# Nanobody substitutions at the surface of a colicin immunity domain

The nanobody covered a largely acidic surface of helices and loops on its target, a colicin immunity domain-containing protein from Natrialbaceae. The site combined a helical patch of exposed leucines with a stretch rich in aspartate and glutamate. All structures were computed, so every effect on binding described here is a prediction and not a measurement.

Target sequence: MTEQPVLSKYQEMIRGYLEGEISAPEFSLNYLQEFKGETMTMSDNTYDILQDLFRKADAYCEDPELREKTSDGIGEAELRKAAIDASNKLDRRLEEIE

Starting nanobody: QVQLVESGGGLVQAGGSLRLSCAASGYTSNIYAMGWFRQAPGKEREGVAAMKLFTGRPLYADSVKGRFTISRDKGKNTVYLQMDSLKPEDTATYYCAASSLTGRYGTESHWGQGTQVTVSS

Computed backbone of the complex, before any changes:
Amino acid sequence: MTEQPVLSKYQEMIRGYLEGEISAPEFSLNYLQEFKGETMTMSDNTYDILQDLFRKADAYCEDPELREKTSDGIGEAELRKAAIDASNKLDRRLEEIE
Amino acid sequence: QVQLVESGGGLVQAGGSLRLSCAASGYTSNIYAMGWFRQAPGKEREGVAAMKLFTGRPLYADSVKGRFTISRDKGKNTVYLQMDSLKPEDTATYYCAASSLTGRYGTESHWGQGTQVTVSS
């Protein structure tokens, strides 16, 4: 059973965010909903990649008046970095399962 | 549209407790986060706590972590702020806020009228 469809789905979602098609608040919510509701089988490696991004999306705080007062939340710069990192790892994963 | 109604403010001695409530009504289906902000006279408004409604993940300002707890009723659009070990510096008007996604790629903030919390020494 190939995991290519699940990899492609998350790559497409991440690309939309990185290319400016959706905002950081919308990406974070859509990603949390999609991954939490995921039912497709995937490898442990793919799960770990997606779970790491889930943790960052869950920690993302869009509101500067709260973000500036907490050490537990992250801003868009860190979210964007996590999305880029996940995209690169998913690309490498796709190459491995050919 | 979206209406936010706070309650639970009042006067309390230092070391005491209060519980604030915020009920959301109207078009609430697009609300993805709710939280509490406060402002003392002559100071900038600051965030206190927020919750992502889908995951329930709380986030706290470092100054209140361990003393305040945000929670929600899952079957209702109501969030609470349990404030324990109150200090005089917690004295402020407390505002409930909610964030919603618009029908476009944007967000909108909604605010309550505020409730006064006064902590006496």
């Amino acid at each position: 059973m190939t995991e290519q469809p699940v990899l492609s789905k998350y790559q497409e979602m991440i690309r939309g965010y990185l290319e400016g098609e959706i905002s950081a608040p919308e990406f974070s919510l859509n990603y949390l909903q999609e991954f939490k509701g995921e039912t497709m089988t995937m490898s442990d490696n793919t799960y770990d990649i997606l779970q790491d991004l889930f943790r960052k999306a869950d920690a993302y705080c869009e509101d500067p008046e709260l973000r500036e007062k907490t050490s537990d939340g992250i801003g868009e710069a860190e979210l964007r970095k996590a999305a880029i990192d996940a995209s690169n790892k998913l690309d490498r994963r796709l190459e491995e399962i050919e | 549209q979206v209406q936010l109604v706070e309650s639970g403010g009042g006067l309390v001695q230092a070391g005491g407790s209060l519980r604030l409530s915020c009920a959301a009504s109207g078009y609430t289906s697009n609300i993805y986060a709710m939280g509490w902000f406060r402002q003392a006279p002559g100071k900038e408004r600051e965030g206190v706590a927020a919750m992502k409604l889908f995951t329930g993940r709380p986030l706290y300002a470092d100054s209140v972590k361990g003393r305040f707890t945000i929670s929600r009723d899952k079957g209702k659009n109501t969030v609470y702020l349990q404030m324990d070990s109150l200090k005089p510096e917690d004295t402020a008007t407390y505002y409930c806020a909610a964030s919603s996604l618009t029908g476009r790629y944007g967000t909108e903030s909604h605010w309550g009228q505020g409730t006064q919390v006064t902590v006496s020494s």

Initially, the binder's CDR1 and CDR3 met around target L29, CDR2 reached target L32 and D58, and the framework formed salt bridges with target E65, K69 and D72. Each mutant was made from, and compared with, the best binder so far, termed the template.

## 1. R57F

The CDR2 substitution R57F ranked far worse and was discarded. The arginine had rested against target D58 and A59, forming a salt bridge with D58. Phenylalanine could not supply that charge, but the mutant could not be placed reliably on the target, leaving the cause uncertain.

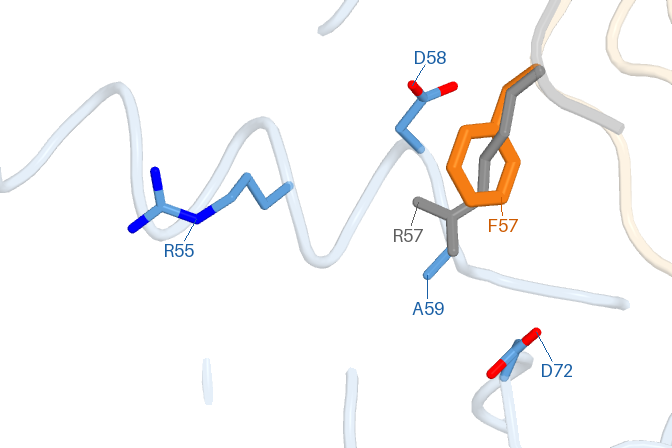
R57F near target D58 and A59, with the old side chain in gray, the new one in orange and target residues in blue. Only one of the repeated predictions is pictured each time, with dashes for its possible hydrogen bonds; the text goes by what most predictions agree on, which may be fewer bonds.

## 2. F54L

Predicted affinity was higher with F54L in CDR2, and this mutant became the template. Leucine lay against target L32, Q33 and K36, just as phenylalanine had. With the partners unchanged, the smaller aliphatic side chain may simply have fitted this helical surface better.

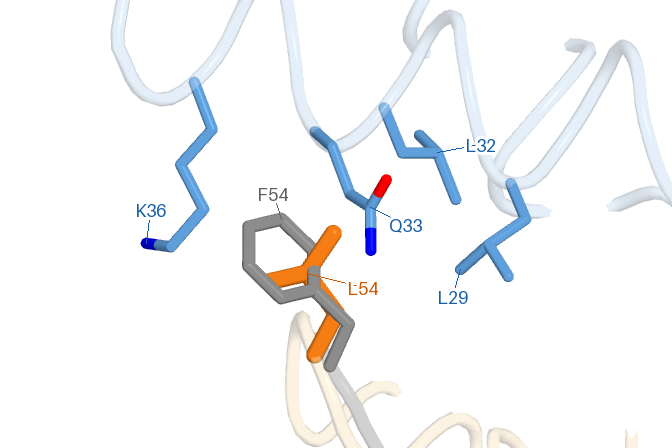
F54L beside target L29, L32, Q33 and K36.

## 3. S99Y

S99Y in CDR3 was predicted to be harmful, and the template kept serine. Serine had only grazed target E62, whereas tyrosine contacted and hydrogen-bonded to target D63. Elsewhere, hydrogen bonds were lost from binder K52 to the target D58 backbone and from binder D62 to target S71, possibly outweighing the local gain.

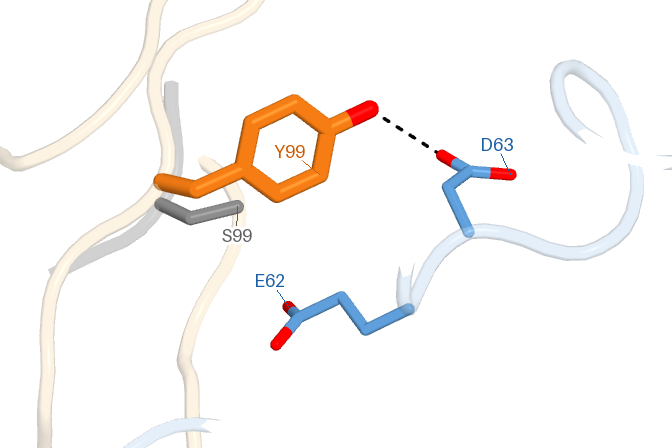
S99Y beside target E62 and D63.

## 4. L54F, S100A, Y105F and E108Y

Combining L54F in CDR2 with S100A, Y105F and E108Y in CDR3 gave a mutant that ranked far worse and was dropped. In the template, binder L54 met target L32, Q33 and K36, while binder Y105 brushed target E26 and the other two positions had no consistent partner. No dependable complex emerged. The reversion undid an earlier gain, but its share of the decline could not be separated.

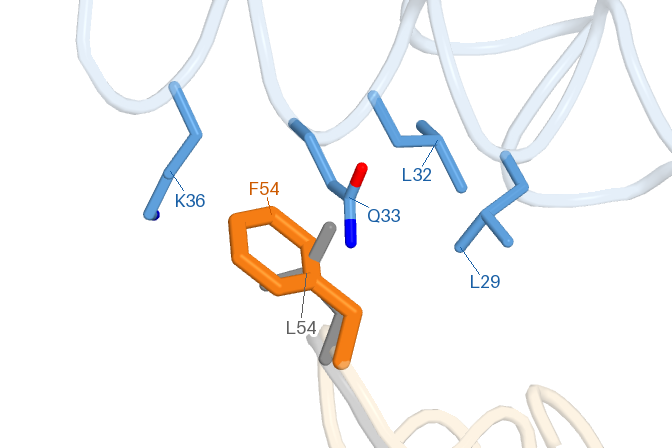
L54F with target L29, L32, Q33 and K36.

## 5. K52D, L54F, L101H and R104Y

Together, K52D and L54F in CDR2 and L101H and R104Y in CDR3 were predicted to destabilize the complex severely, and none was kept. Binder K52 had hydrogen-bonded to the backbone of target A57, D58 and Y60, a donor role that aspartate cannot fill. Binder L101 had covered target E26 and L29, whereas binder R104 made only glancing contacts. Losing the lysine was one plausible cause, although the binding mode was unresolved and any of the substitutions could have contributed.

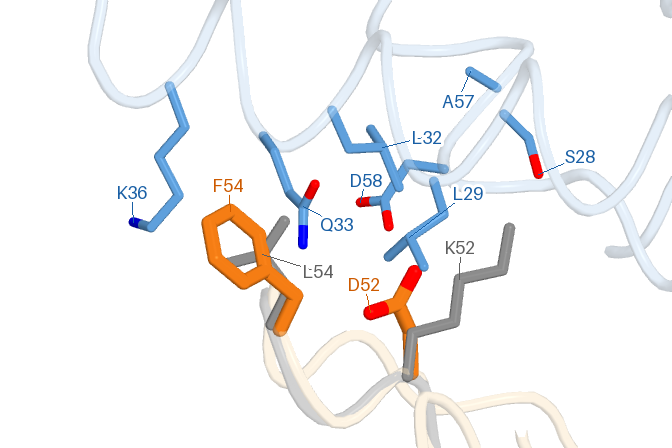
L54F and K52D, superimposed on the template's pose, near target L32, Q33, K36, A57 and D58.

## 6. L54W

L54W gave much lower predicted affinity, so leucine stayed. It had fitted against target L32, Q33 and K36, while the tryptophan mutant had no trustworthy placement. The order of leucine, then phenylalanine, then tryptophan suggested that added bulk suited this CDR2 position poorly.

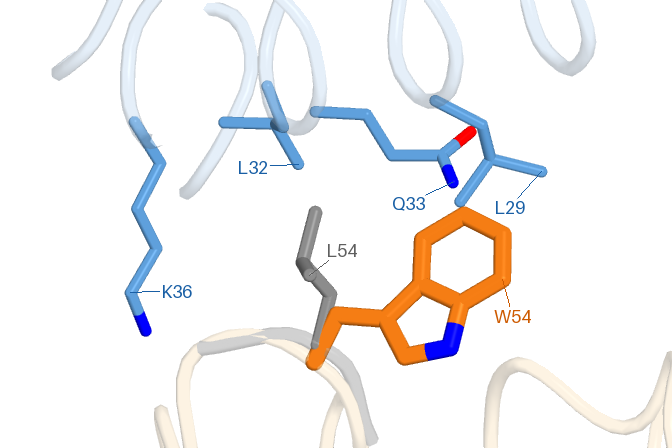
L54W near target L29, L32, Q33 and K36.

## 7. Y32W

The CDR1 mutant Y32W ranked worse and was set aside. Tyrosine had contacted target L29 and E62, with a hydrogen bond to E62. Tryptophan kept L29 and reached target P25 and Y60, and binder R104 gained a hydrogen bond to the target E21 backbone. These additions apparently did not compensate for losing the interaction with E62.

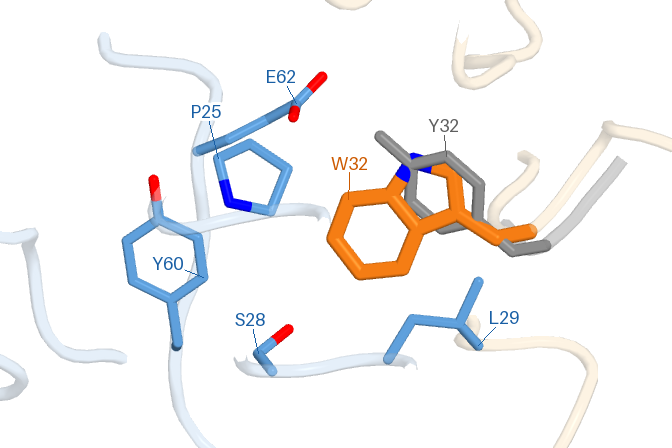
Y32W among target P25, L29, Y60 and E62.

## 8. R57K

R57K was predicted to be harmless but offered no advantage, so the template stood. Arginine had contacted target D58 and A59 and hydrogen-bonded to the D58 backbone. Lysine touched only D58, against which binder K52 now also settled. Retaining a positive charge beside this aspartate may have softened the loss of contacts.

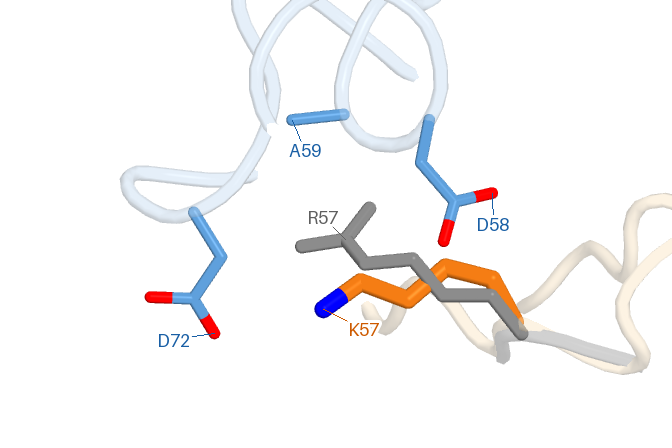
R57K near target D58, A59 and D72.

## 9. S109K

S109K in CDR3 was predicted to stabilize the complex and joined F54L in the template. Serine had lacked a steady partner, whereas lysine formed a salt bridge with target D63. The longer, positive side chain probably helped by reaching a carboxylate beyond serine's range.

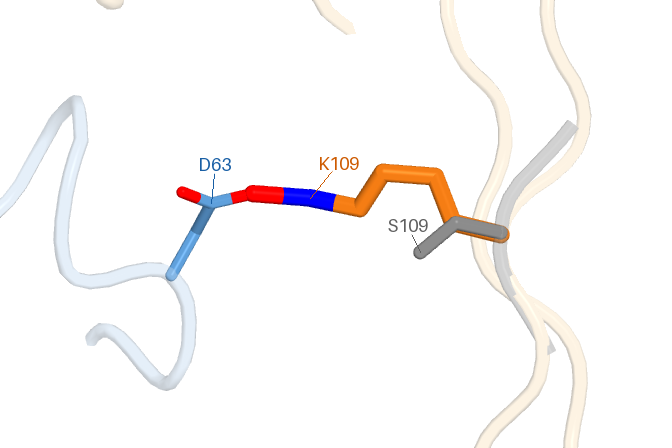
S109K beside target D63.

## 10. R57Y

Predicted affinity was essentially unchanged by R57Y, and arginine remained. Both side chains lay against target D58 and A59, suggesting that positive charge was dispensable here. The contacts did not explain why tyrosine was tolerated when phenylalanine, in an earlier template, was not.

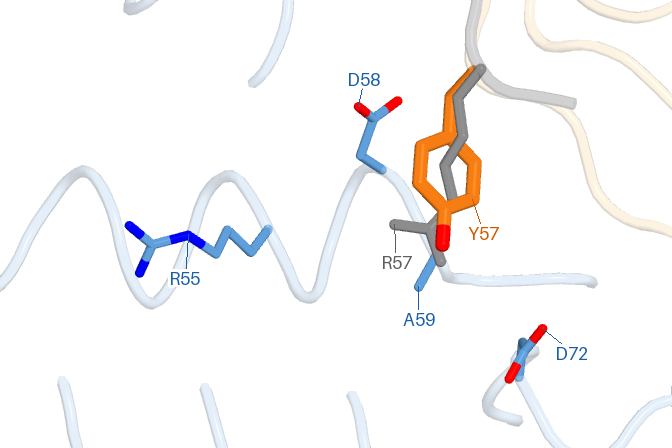
R57Y near target R55, D58, A59 and D72.

## 11. Y105L

The CDR3 mutant Y105L ranked about level with the template and was not adopted. Tyrosine had no persistent contact in this template, and leucine reached target I22. That hydrophobic contact seemed to add little.

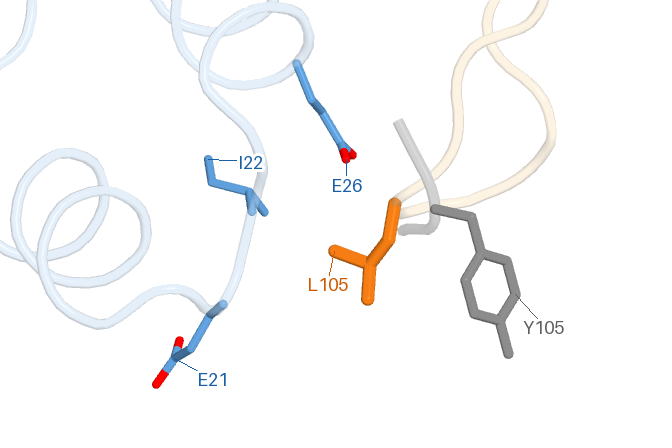
Y105L near target E21, I22 and E26, with the old binder superimposed on the new pose.

## 12. Y32V, A50F, T55R and R57K

Y32V in CDR1, with A50F, T55R and R57K in CDR2, was predicted to be very harmful and was rejected. The substitutions removed the hydroxyls through which binder Y32 and T55 had bonded to target E62 and D58, respectively, and added bulk where alanine had skimmed target L66. R57K alone had been tolerated, which cast suspicion on the others, but no reliable complex was available to distinguish them.

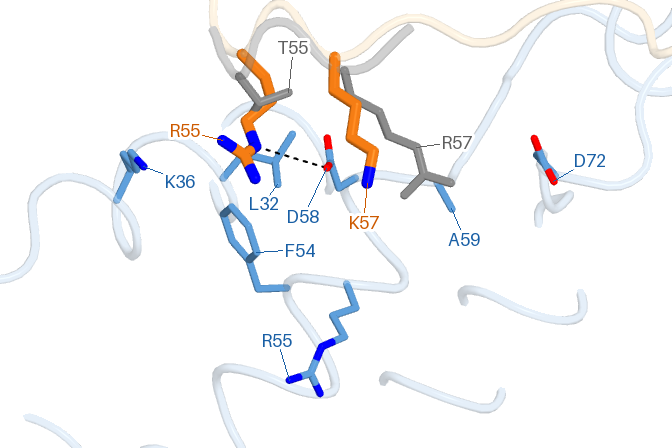
T55R and R57K near target L32, K36, D58 and A59.

## 13. G106S

G106S in CDR3 was predicted to be neutral and was not carried forward. Neither glycine nor serine engaged the target consistently, in keeping with that result.

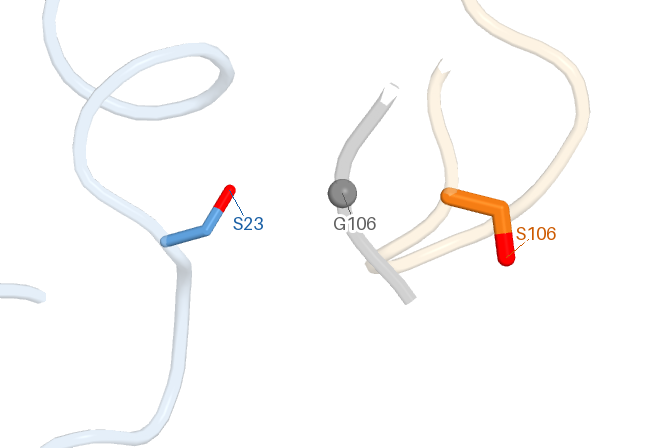
G106S near target S23.

## 14. A33E, R57Y, P58T and S99Y

The combination of A33E in CDR1, R57Y and P58T in CDR2, and S99Y in CDR3 was predicted to be helpful and became the template. Binder Y99 lay against target E62 and D63, hydrogen-bonding to D63, and binder Y57 preserved the contacts with target D58 and A59. Binder position 58 still had no steady partner, while the new E33 sat near the like-charged target E62. Binder K52 gained contact with target L32 but lost its bond to the target A57 backbone.

In earlier single mutants, S99Y had ranked worse and R57Y about the same. The gain may therefore have depended on context and could not be assigned to one substitution.

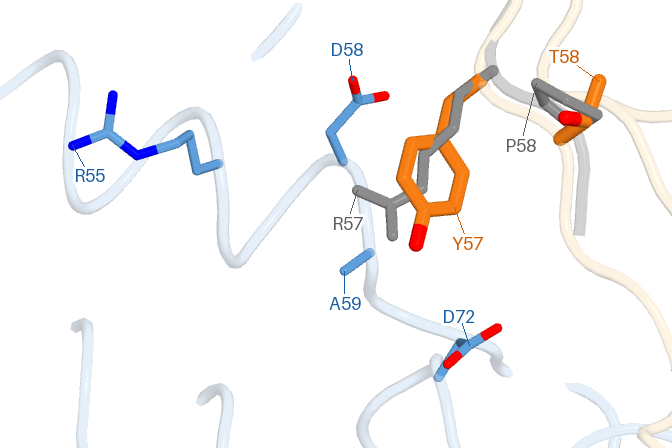
R57Y and P58T near target R55, D58, A59 and D72.

## 15. Y105M

Y105M made little difference to predicted affinity, and tyrosine was retained. In this template, tyrosine contacted target E21 and I22 and made a backbone hydrogen bond to target E26. Methionine lacked that bond but spanned target E21, I22 and S23, again suggesting a permissive position.

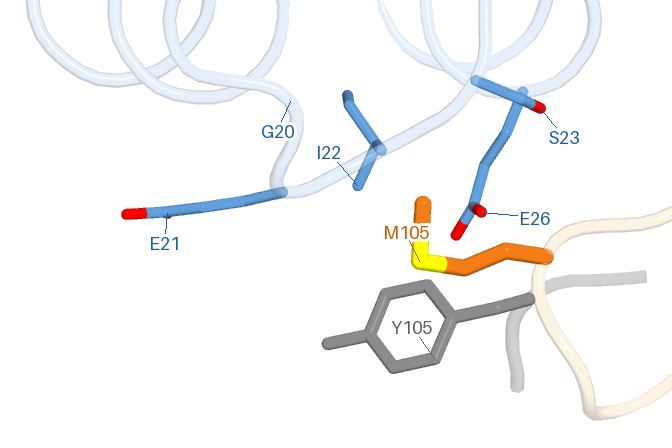
Y105M beside target E21, I22, S23 and E26.

## 16. Y57D

With Y57D, predicted affinity was far lower, and the template was left unchanged. Aspartate gave up tyrosine's contact with target A59 and placed a negative charge beside target D58, where repulsion was likely. Elsewhere, binder E46 lost its salt bridge to target K69, binder Y60 its backbone bond to target T70, and binder F37 its contact with target D63. New packing against target L29 and L66 apparently did not compensate.

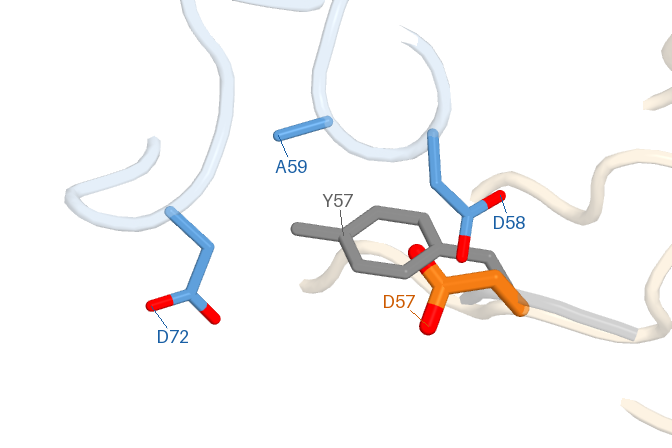
Y57D near target D58, A59 and D72.

## Final design and preferences of the target

Mutant 14 was the best design overall and ranked far better than the starting nanobody, with a confidently predicted interface. It carried A33E, F54L, R57Y, P58T, S99Y and S109K.

Final nanobody: QVQLVESGGGLVQAGGSLRLSCAASGYTSNIYEMGWFRQAPGKEREGVAAMKLLTGYTLYADSVKGRFTISRDKGKNTVYLQMDSLKPEDTATYYCAAYSLTGRYGTEKHWGQGTQVTVSS

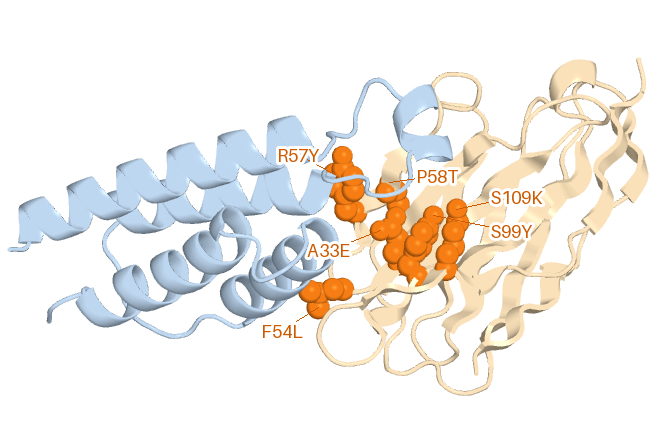
The final complex, with the target in pale blue, the binder in pale orange and side chains differing from the start as orange spheres.

The predictions favored compact hydrophobic packing on the target's leucine patch, with hydrogen-bond donors and positive charge facing its acidic stretch. The clearest gains came from leucine at binder position 54, against target L32, and lysine at binder position 109, paired with target D63. The modeled interface also rested on the hydroxyls of binder Y32 and T55, the bonds from binder K52 to the target backbone, and the nonpolar side chains of binder L59 and L101. Framework R45, E46 and K65 supplied charges complementary to target E65, K69 and D72.

Binder position 57 accepted arginine, lysine or tyrosine, and position 105 tyrosine, leucine or methionine, whereas tyrosine at 99 was favored only within a combination. The predictions argued against aromatic bulk at binder position 54, tryptophan at 32, and phenylalanine or aspartate at 57, as well as against adding contacts at the expense of the hydrogen bond between binder Y32 and target E62.